Editing a minibinder against a PTS EIIB type-3 domain-containing protein

Target, from Eggerthia catenaformis: MRNIEIFKKWMIYQASDIPGMRIKEKNHTLYLSYKEKLALIKISTNNVIEESVHDRYGDGLFYLYYDFEHYSLAVSFFQAMLRVLIREENLFYHRILLCCSGGMTTSYFKLKMNKYLRLAHAPYYVEASALSDMGMIAHLYDAVFVAPQMTFAINRLKKEFPDKKIVPIDSEIFASYDCGKLYTLFTELLD

Starting binder, 94 residues: GRRNTARPEIVTVNGLVEVFFRINPGGEVVYIASSSSSSSPDSPANRRRARLVRRYARLLRRLTPRELRRLLDALIREAKQIPGTTIFVERLPR

Structure prediction before any mutation:
Amino acid sequence: MRNIEIFKKWMIYQASDIPGMRIKEKNHTLYLSYKEKLALIKISTNNVIEESVHDRYGDGLFYLYYDFEHYSLAVSFFQAMLRVLIREENLFYHRILLCCSGGMTTSYFKLKMNKYLRLAHAPYYVEASALSDMGMIAHLYDAVFVAPQMTFAINRLKKEFPDKKIVPIDSEIFASYDCGKLYTLFTELLD
Amino acid sequence: GRRNTARPEIVTVNGLVEVFFRINPGGEVVYIASSSSSSSPDSPANRRRARLVRRYARLLRRLTPRELRRLLDALIREAKQIPGTTIFVERLPR
């Protein structure tokens, strides 16, 4: 397929711009080596793409299998694999909860923030949840960031979870979806 | 906190089956989702994915790491047999 061949060439081009990346193609498979990790991208004749990343011991870190249908989705999948290939494996991921009134109203900010964090190679992961669910799940997270609409609940949350890091999000940051400023708050709180 | 592992959840989005597996450091994260934008919730492929996911969700409980690896390999093999299936597994860093 011409589009899948264009995509293959695009992947090679993108990978070649990364310092320390080694690239080899053999038998319809791209081999990407970065430090002690190895990625394989197999492009089957039936338009299936299979991506995997392995560590120095051969243990799988990433596996993806999909039909090549949409170029933009394929690009997103390659970027997800590439992030795993490049990341440091000894980093802890901080789990962060965004608390809002309905859970769904912060879903867009959650999606933007997780995309920002992946592109920045930052060791944070964000989930969103409604205030009503906090008692059940707050213990699973390293910090809770509270949407400005829920400011009235902060003192209650701090009393209910006295050992939990609970931080309000400035209304300007939340309204503008300012991922950079929110990221700064993450680093100031959690190092 | 960081030691808790999310258990398998079956999520249906507009009738399409998606499954999230999230495991803290040392574990695996598994997603099973339809990749077709034109898929119907009533399609044979989507029904087959739903049955597969429900069966494996019951099996993915209280497993040793060896049993989990074996079961996930079997799940991947079966999911590949269903047209239009996307399989996504990520192991979070330590």

The site centres on a target strand running from L61 to Y66. The binder's fourth strand lies alongside it, pairing backbones through I87, V89 and R91, while its second helix brings I76 and K80 against target Y63 and Y65. Every structure and outcome here comes from computation, not measurement. Each step edits the running best, initially the starting binder, and is compared with it.

1. Q: Before I put K80→F and E90→R on the order sheet, do they hurt binding? A: Yes, predicted binding suffers badly, and no reliable pose emerges. Binder K80 forms a salt bridge with target E50, hydrogen-bonds to Y63 and rests on Y65, while binder E90 pairs with target R87. Phenylalanine has no charge, and arginine would repel R87. Either edit could be responsible, and neither is kept.

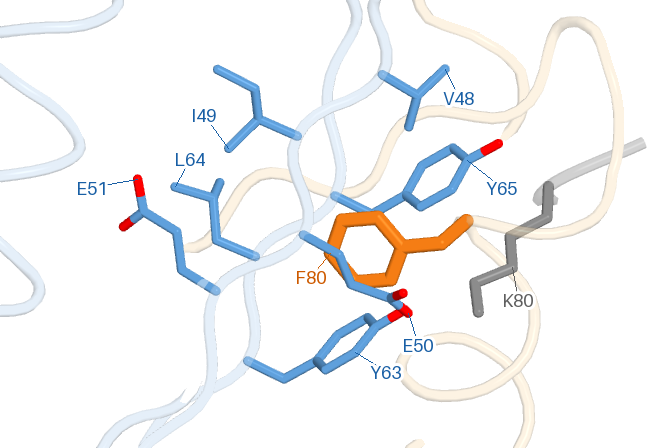
K80→F near target E50, Y63 and Y65, with the old side chain gray, the new one orange and target residues blue. Dashes in these pictures mark polar contacts in a single prediction; the text goes by what most predictions agree on, which may be fewer bonds.

2. Q: Should E90→L go into the affinity-maturation round? A: No; it seems to undermine predicted binding severely. The model no longer places the binder convincingly. Leucine could in principle cover target V84, as the glutamate does, but cannot form the salt bridge with target R87. That suggests this fourth-strand position needs its negative charge.

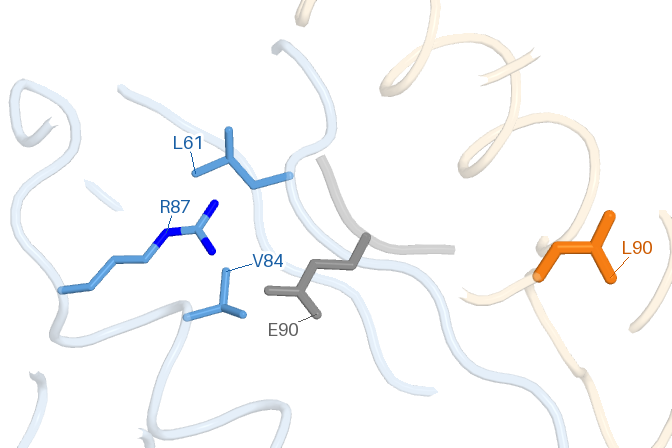
E90→L near target V84 and R87.

3. Q: True or false: I87→W would cost the binder some of its binding. A: True, much predicted binding is lost, leaving no dependable pose. Binder I87 nestles against target Y63 and Y65, and its backbone bonds to Y65. Tryptophan is also hydrophobic, but its large ring probably crowds the tyrosines and disturbs the strand pairing.

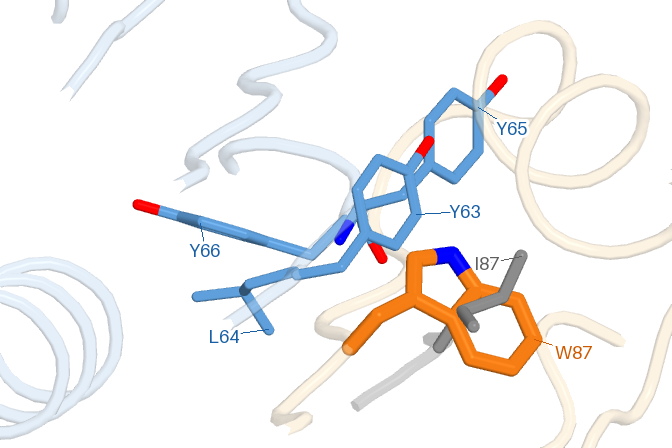
I87→W beside target Y63 and Y65.

4. Q: Before I order R94→Q, does it hurt binding? A: No, it is predicted to be essentially neutral. Arginine and glutamine alike only graze the target loop from E89 to F92, so the charge at the binder's last residue apparently contributes little. The running best keeps R94.

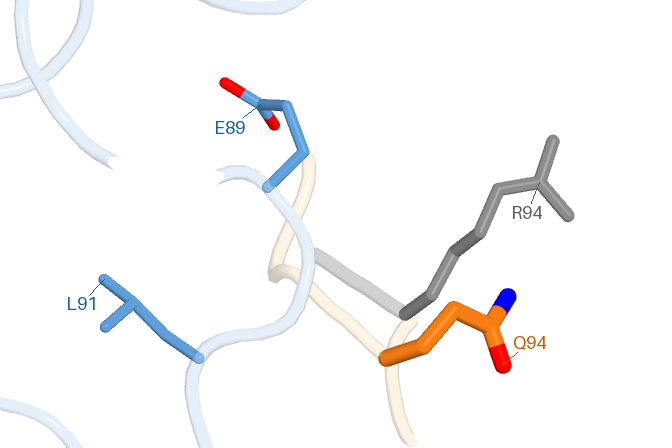
R94→Q near target E89 and L91.

5. Q: Should F88→T go into affinity maturation? A: No; predicted binding falls steeply, and the binder's placement becomes uncertain. Binder F88, midway along the fourth strand, lies against target F62 and L64. Threonine suits strands, but is probably too small and polar to cover this hydrophobic patch.

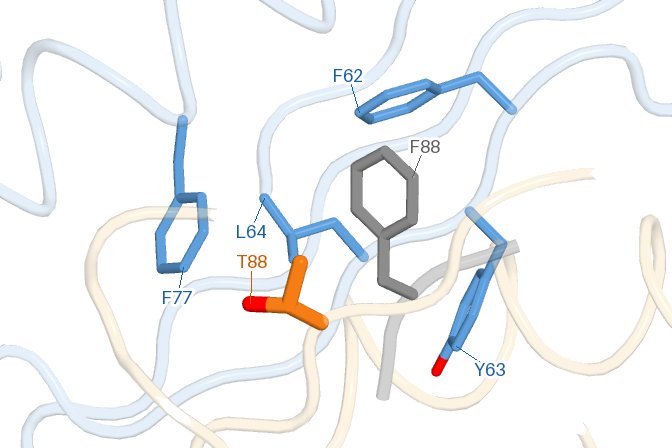
F88→T facing target F62, L64 and F77.

6. Q: True or false: K80→Q with V89→E would cost binding. A: True, the predicted loss is large, with no trustworthy pose. Glutamine cannot reproduce binder K80's salt bridge to target E50. Binder V89 touches target Y63 and bonds to its backbone; glutamate puts a charge there and favors strands less. The two effects cannot be separated.

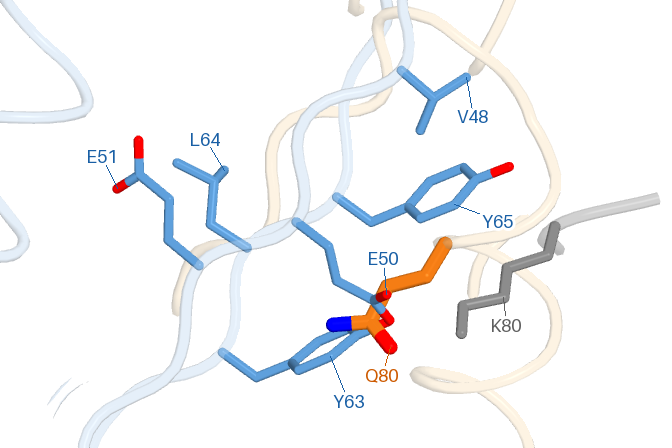
K80→Q near target E50, Y63 and Y65.

7. Q: Before I order F21→I with F88→R, do they hurt binding? A: Yes, predicted binding suffers greatly, and the model finds no convincing arrangement. Binder F21, in the second strand, has no lasting target contact, though it may support the fold. The likelier cause is a charged arginine replacing F88 against target F62 and L64, but this pair cannot establish that.

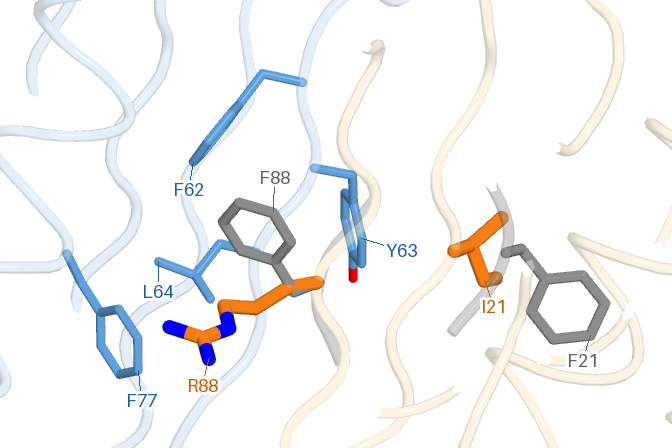
F88→R and F21→I, with target F62, L64 and F77.

8. Q: Should R22→Q go into affinity maturation? A: Optional; predicted binding seems unaffected. In the binder's second strand, glutamine keeps the packing and hydrogen bond with target Y125 but gives up the salt bridge to E127. Elsewhere, binder V11 and E18 reach target S107 and L111, while binder E9 nears the like-charged target E127. These changes may cancel out. R22 stays.

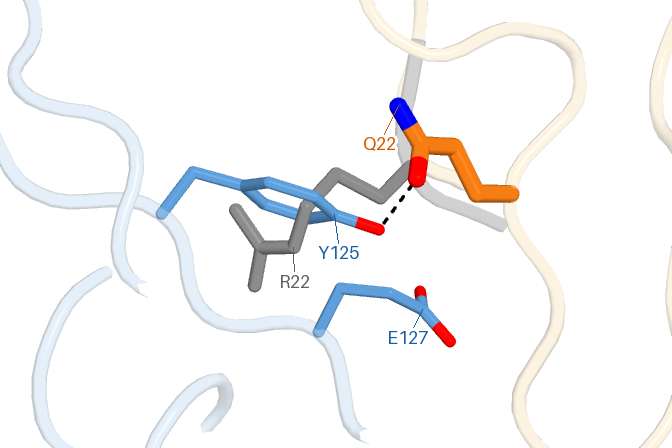
R22→Q beside target Y125 and E127.

9. Q: True or false: I87→A with E90→Q would cost binding. A: True, predicted binding drops sharply, and no pose is reliable. Alanine offers little to target Y63 and Y65, and glutamine keeps glutamate's shape without the charge that pairs with target R87. This fits steps 2 and 3, although neither edit is isolated.

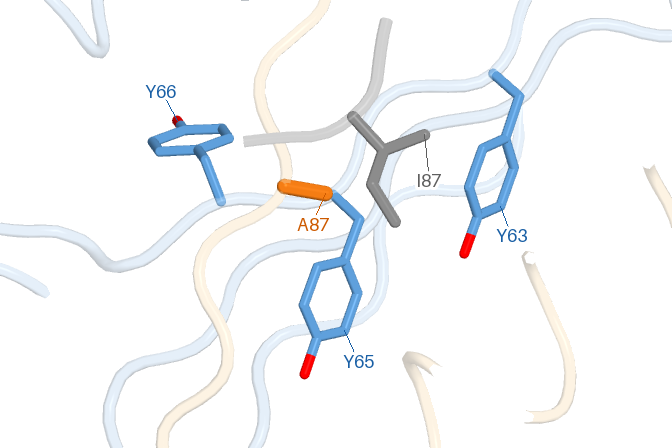
I87→A beside target Y63, Y65 and Y66.

10. Q: Before I order L92→I, does it hurt binding? A: No, the prediction is essentially unchanged. In the binder's tail, leucine just brushes target R87, whereas isoleucine rests against target Y125. This exchange of similar side chains brings no evident advantage, so L92 stays.

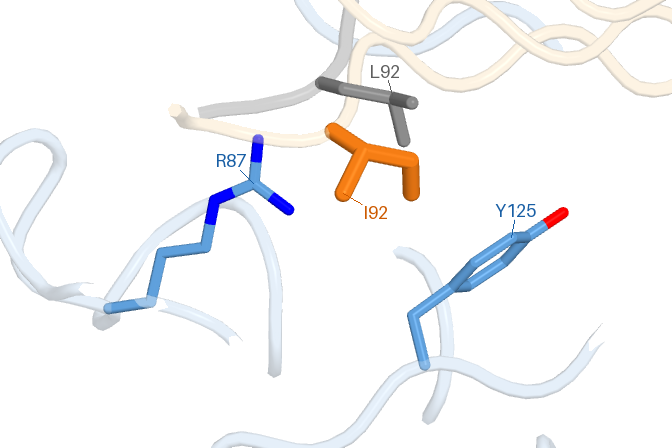
L92→I near target R87 and Y125.

11. Q: Should I10→L with E18→V go into affinity maturation? A: Yes; the pair seems to boost predicted binding and becomes the running best. Neither binder position, 10 in a loop or 18 in the second strand, steadily touches the target before or after. The pose shifts: binder E90 gains packing on target F62, R22 loses its bridge to target E127, and V89 loses its packing on target Y63. Valine may stabilize its strand, but the contacts do not explain the gain or credit either edit.

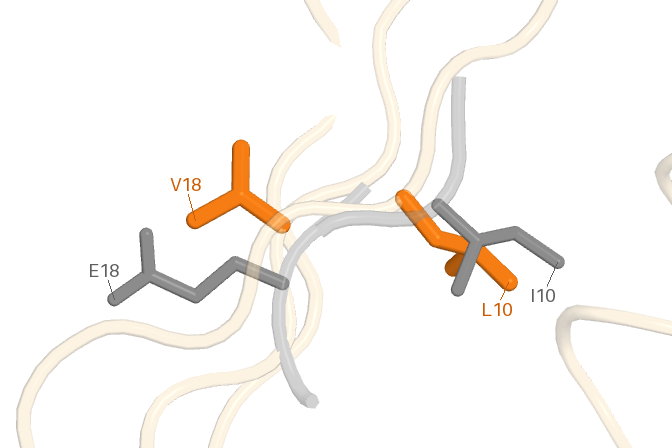
E18→V and I10→L, with no target residue close enough to draw.

12. Q: True or false: T86→V with F88→L would cost binding. A: True, the predicted loss is large, and the pose moves. At binder position 86, valine retains threonine's contacts with target Y66 and F77. Binder F88 by now reaches target A80 as well as F62 and L64, but leucine misses A80. Poorer filling may contribute, though both edits remain suspects.

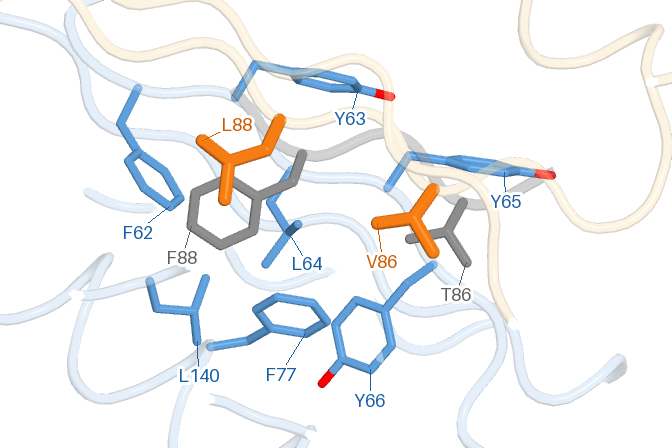
F88→L and T86→V, with target F62, L64, Y66 and F77.

13. Q: Before I order V11→L with N14→R, do they hurt binding? A: Yes, predicted binding suffers. Both sit in the binder's first strand, with no steady target contact in either version. The pose changes, perhaps because the larger side chains alter the binder's sheet, but no direct contact accounts for the loss.

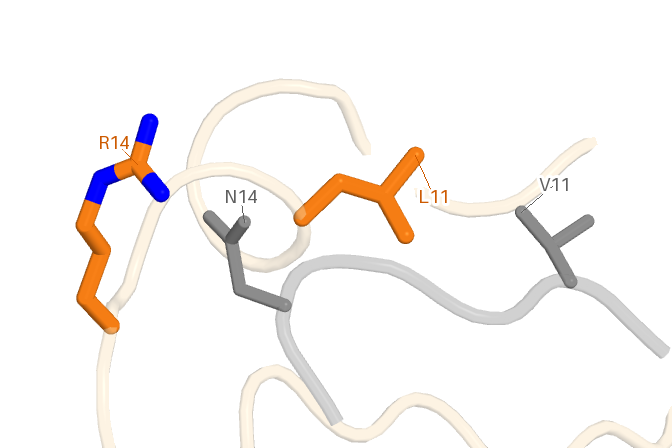
N14→R and V11→L, with no target residue within drawing range.

14. Q: Should R22→A with G26→T go into affinity maturation? A: No; the pair seems to undermine predicted binding. Binder R22 now sits near the like-charged target R95, and alanine removes that apparent repulsion without making a contact of its own. Loop position 26 stays clear of the target, but its glycine may permit a turn that threonine strains. The pose shifts, and the cause remains unresolved.

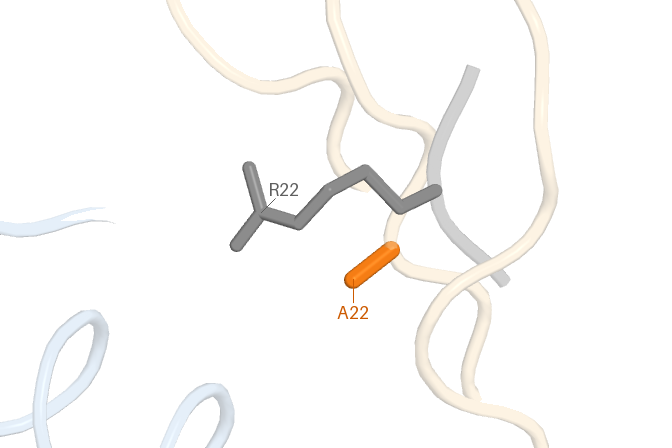
R22→A, with no target residue near enough to show.

15. Q: True or false: K80→W with R91→S would cost binding. A: True, predicted binding falls heavily, with no credible pose. Tryptophan cannot replace binder K80's salt bridge to target E50. Binder R91 lies on target L61 and hydrogen-bonds to the backbone of target R87. Serine could keep the backbone pairing with L61, but is probably too short for the rest. Either edit could explain the loss.

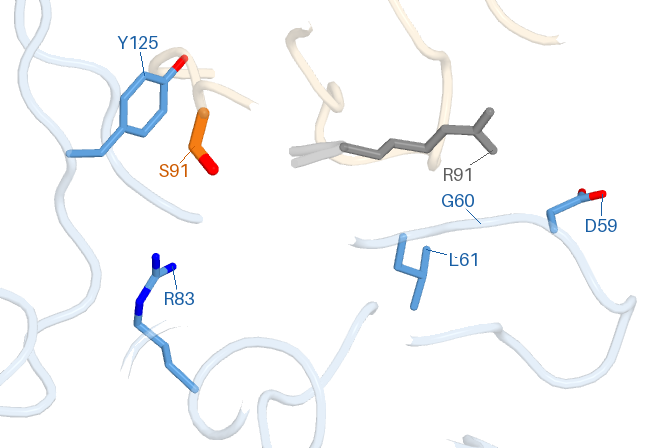
R91→S near target D59, G60 and L61.

16. Q: Before I order V17→P, does it hurt binding? A: No, it is actually predicted to help, and joins the running best. Neither valine nor proline makes steady target contact from this binder loop. Proline restricts the backbone and may hold the loop in a useful shape, an inference the contacts cannot confirm.

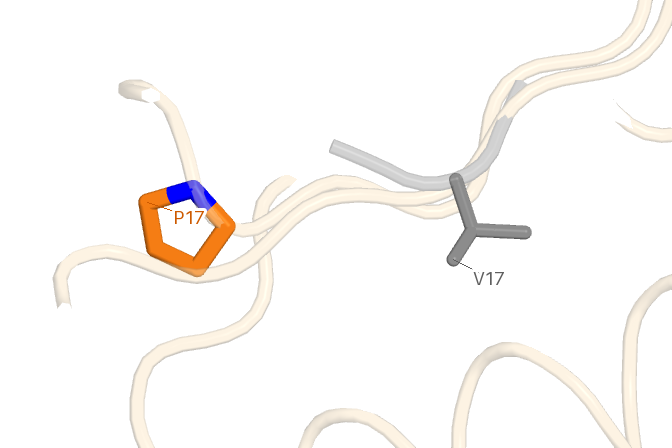
V17→P, with no target residue close enough to draw.

17. Q: Should F88→L alone go into affinity maturation? A: No; it seems to weaken predicted binding. Binder F88 now touches target F62, L64, F77, A80 and L140, and leucine loses F77 and A80. As the pose shifts, binder V13 and Y31 gain contacts with target G135 and M136. Binder I87 leaves target Y63, and R22 moves from target R95 and loses its bond to L140's backbone. Leucine appears too small for this pocket.

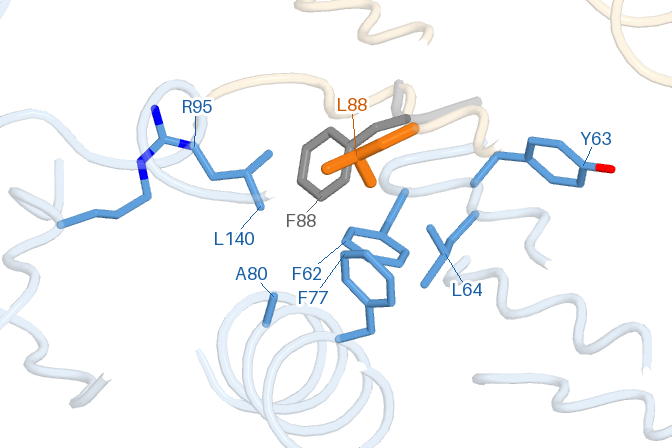
F88→L among target F62, L64, F77, A80 and L140.

18. Q: True or false: T86→V with F88→L would cost binding now that P17 is present. A: True, the predicted loss is large. Leucine again misses target F77 and A80. The pose shifts, breaking hydrogen bonds from binder R22 and R94 to the backbones of target L140 and E89. Because this fares worse than step 17, T86→V appears to add harm alongside leucine. Valine still touches target Y66 and F77, so threonine's hydroxyl may matter in a way the contacts do not reveal.

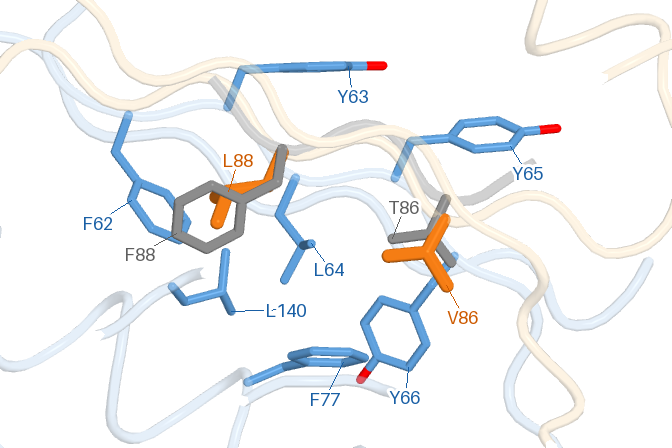
F88→L and T86→V, with target L64, Y66, F77 and L140.

The overall best comes from step 16 and carries I10→L, V17→P and E18→V. It is predicted to bind far better than the start, with a confidently modelled interface.

Final binder: GRRNTARPELVTVNGLPVVFFRINPGGEVVYIASSSSSSSPDSPANRRRARLVRRYARLLRRLTPRELRRLLDALIREAKQIPGTTIFVERLPR

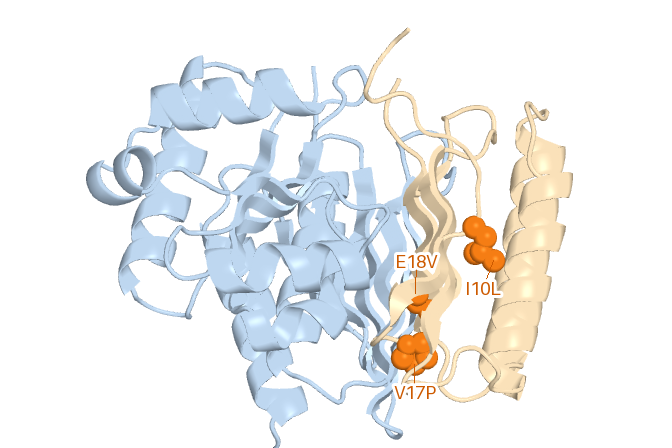
The whole final complex, with the target pale blue, the binder pale orange and side chains that differ from the start as orange spheres.

For this target, the predictions favor a binder strand paired with target L61, Y63 and Y65. Binder position 88 wants phenylalanine for the hydrophobic pocket of target F62, L64, F77, A80 and L140; smaller or polar replacements fare worse. Position 87 suits isoleucine against target Y63 and Y65, without tryptophan's bulk. Position 90 favors glutamate, which in the final model pairs with target R87 and R95. Threonine is preferred at 86, at least alongside L88.

The predictions also favor leaving binder K80, V89 and R91 alone, though these were changed only in pairs. Conservative swaps at binder 22, 92 and 94 look tolerated in the starting design. The predicted gains come from residues without steady target contact, so preserve the central strand's packing and charges, and explore the loops and strands that support it.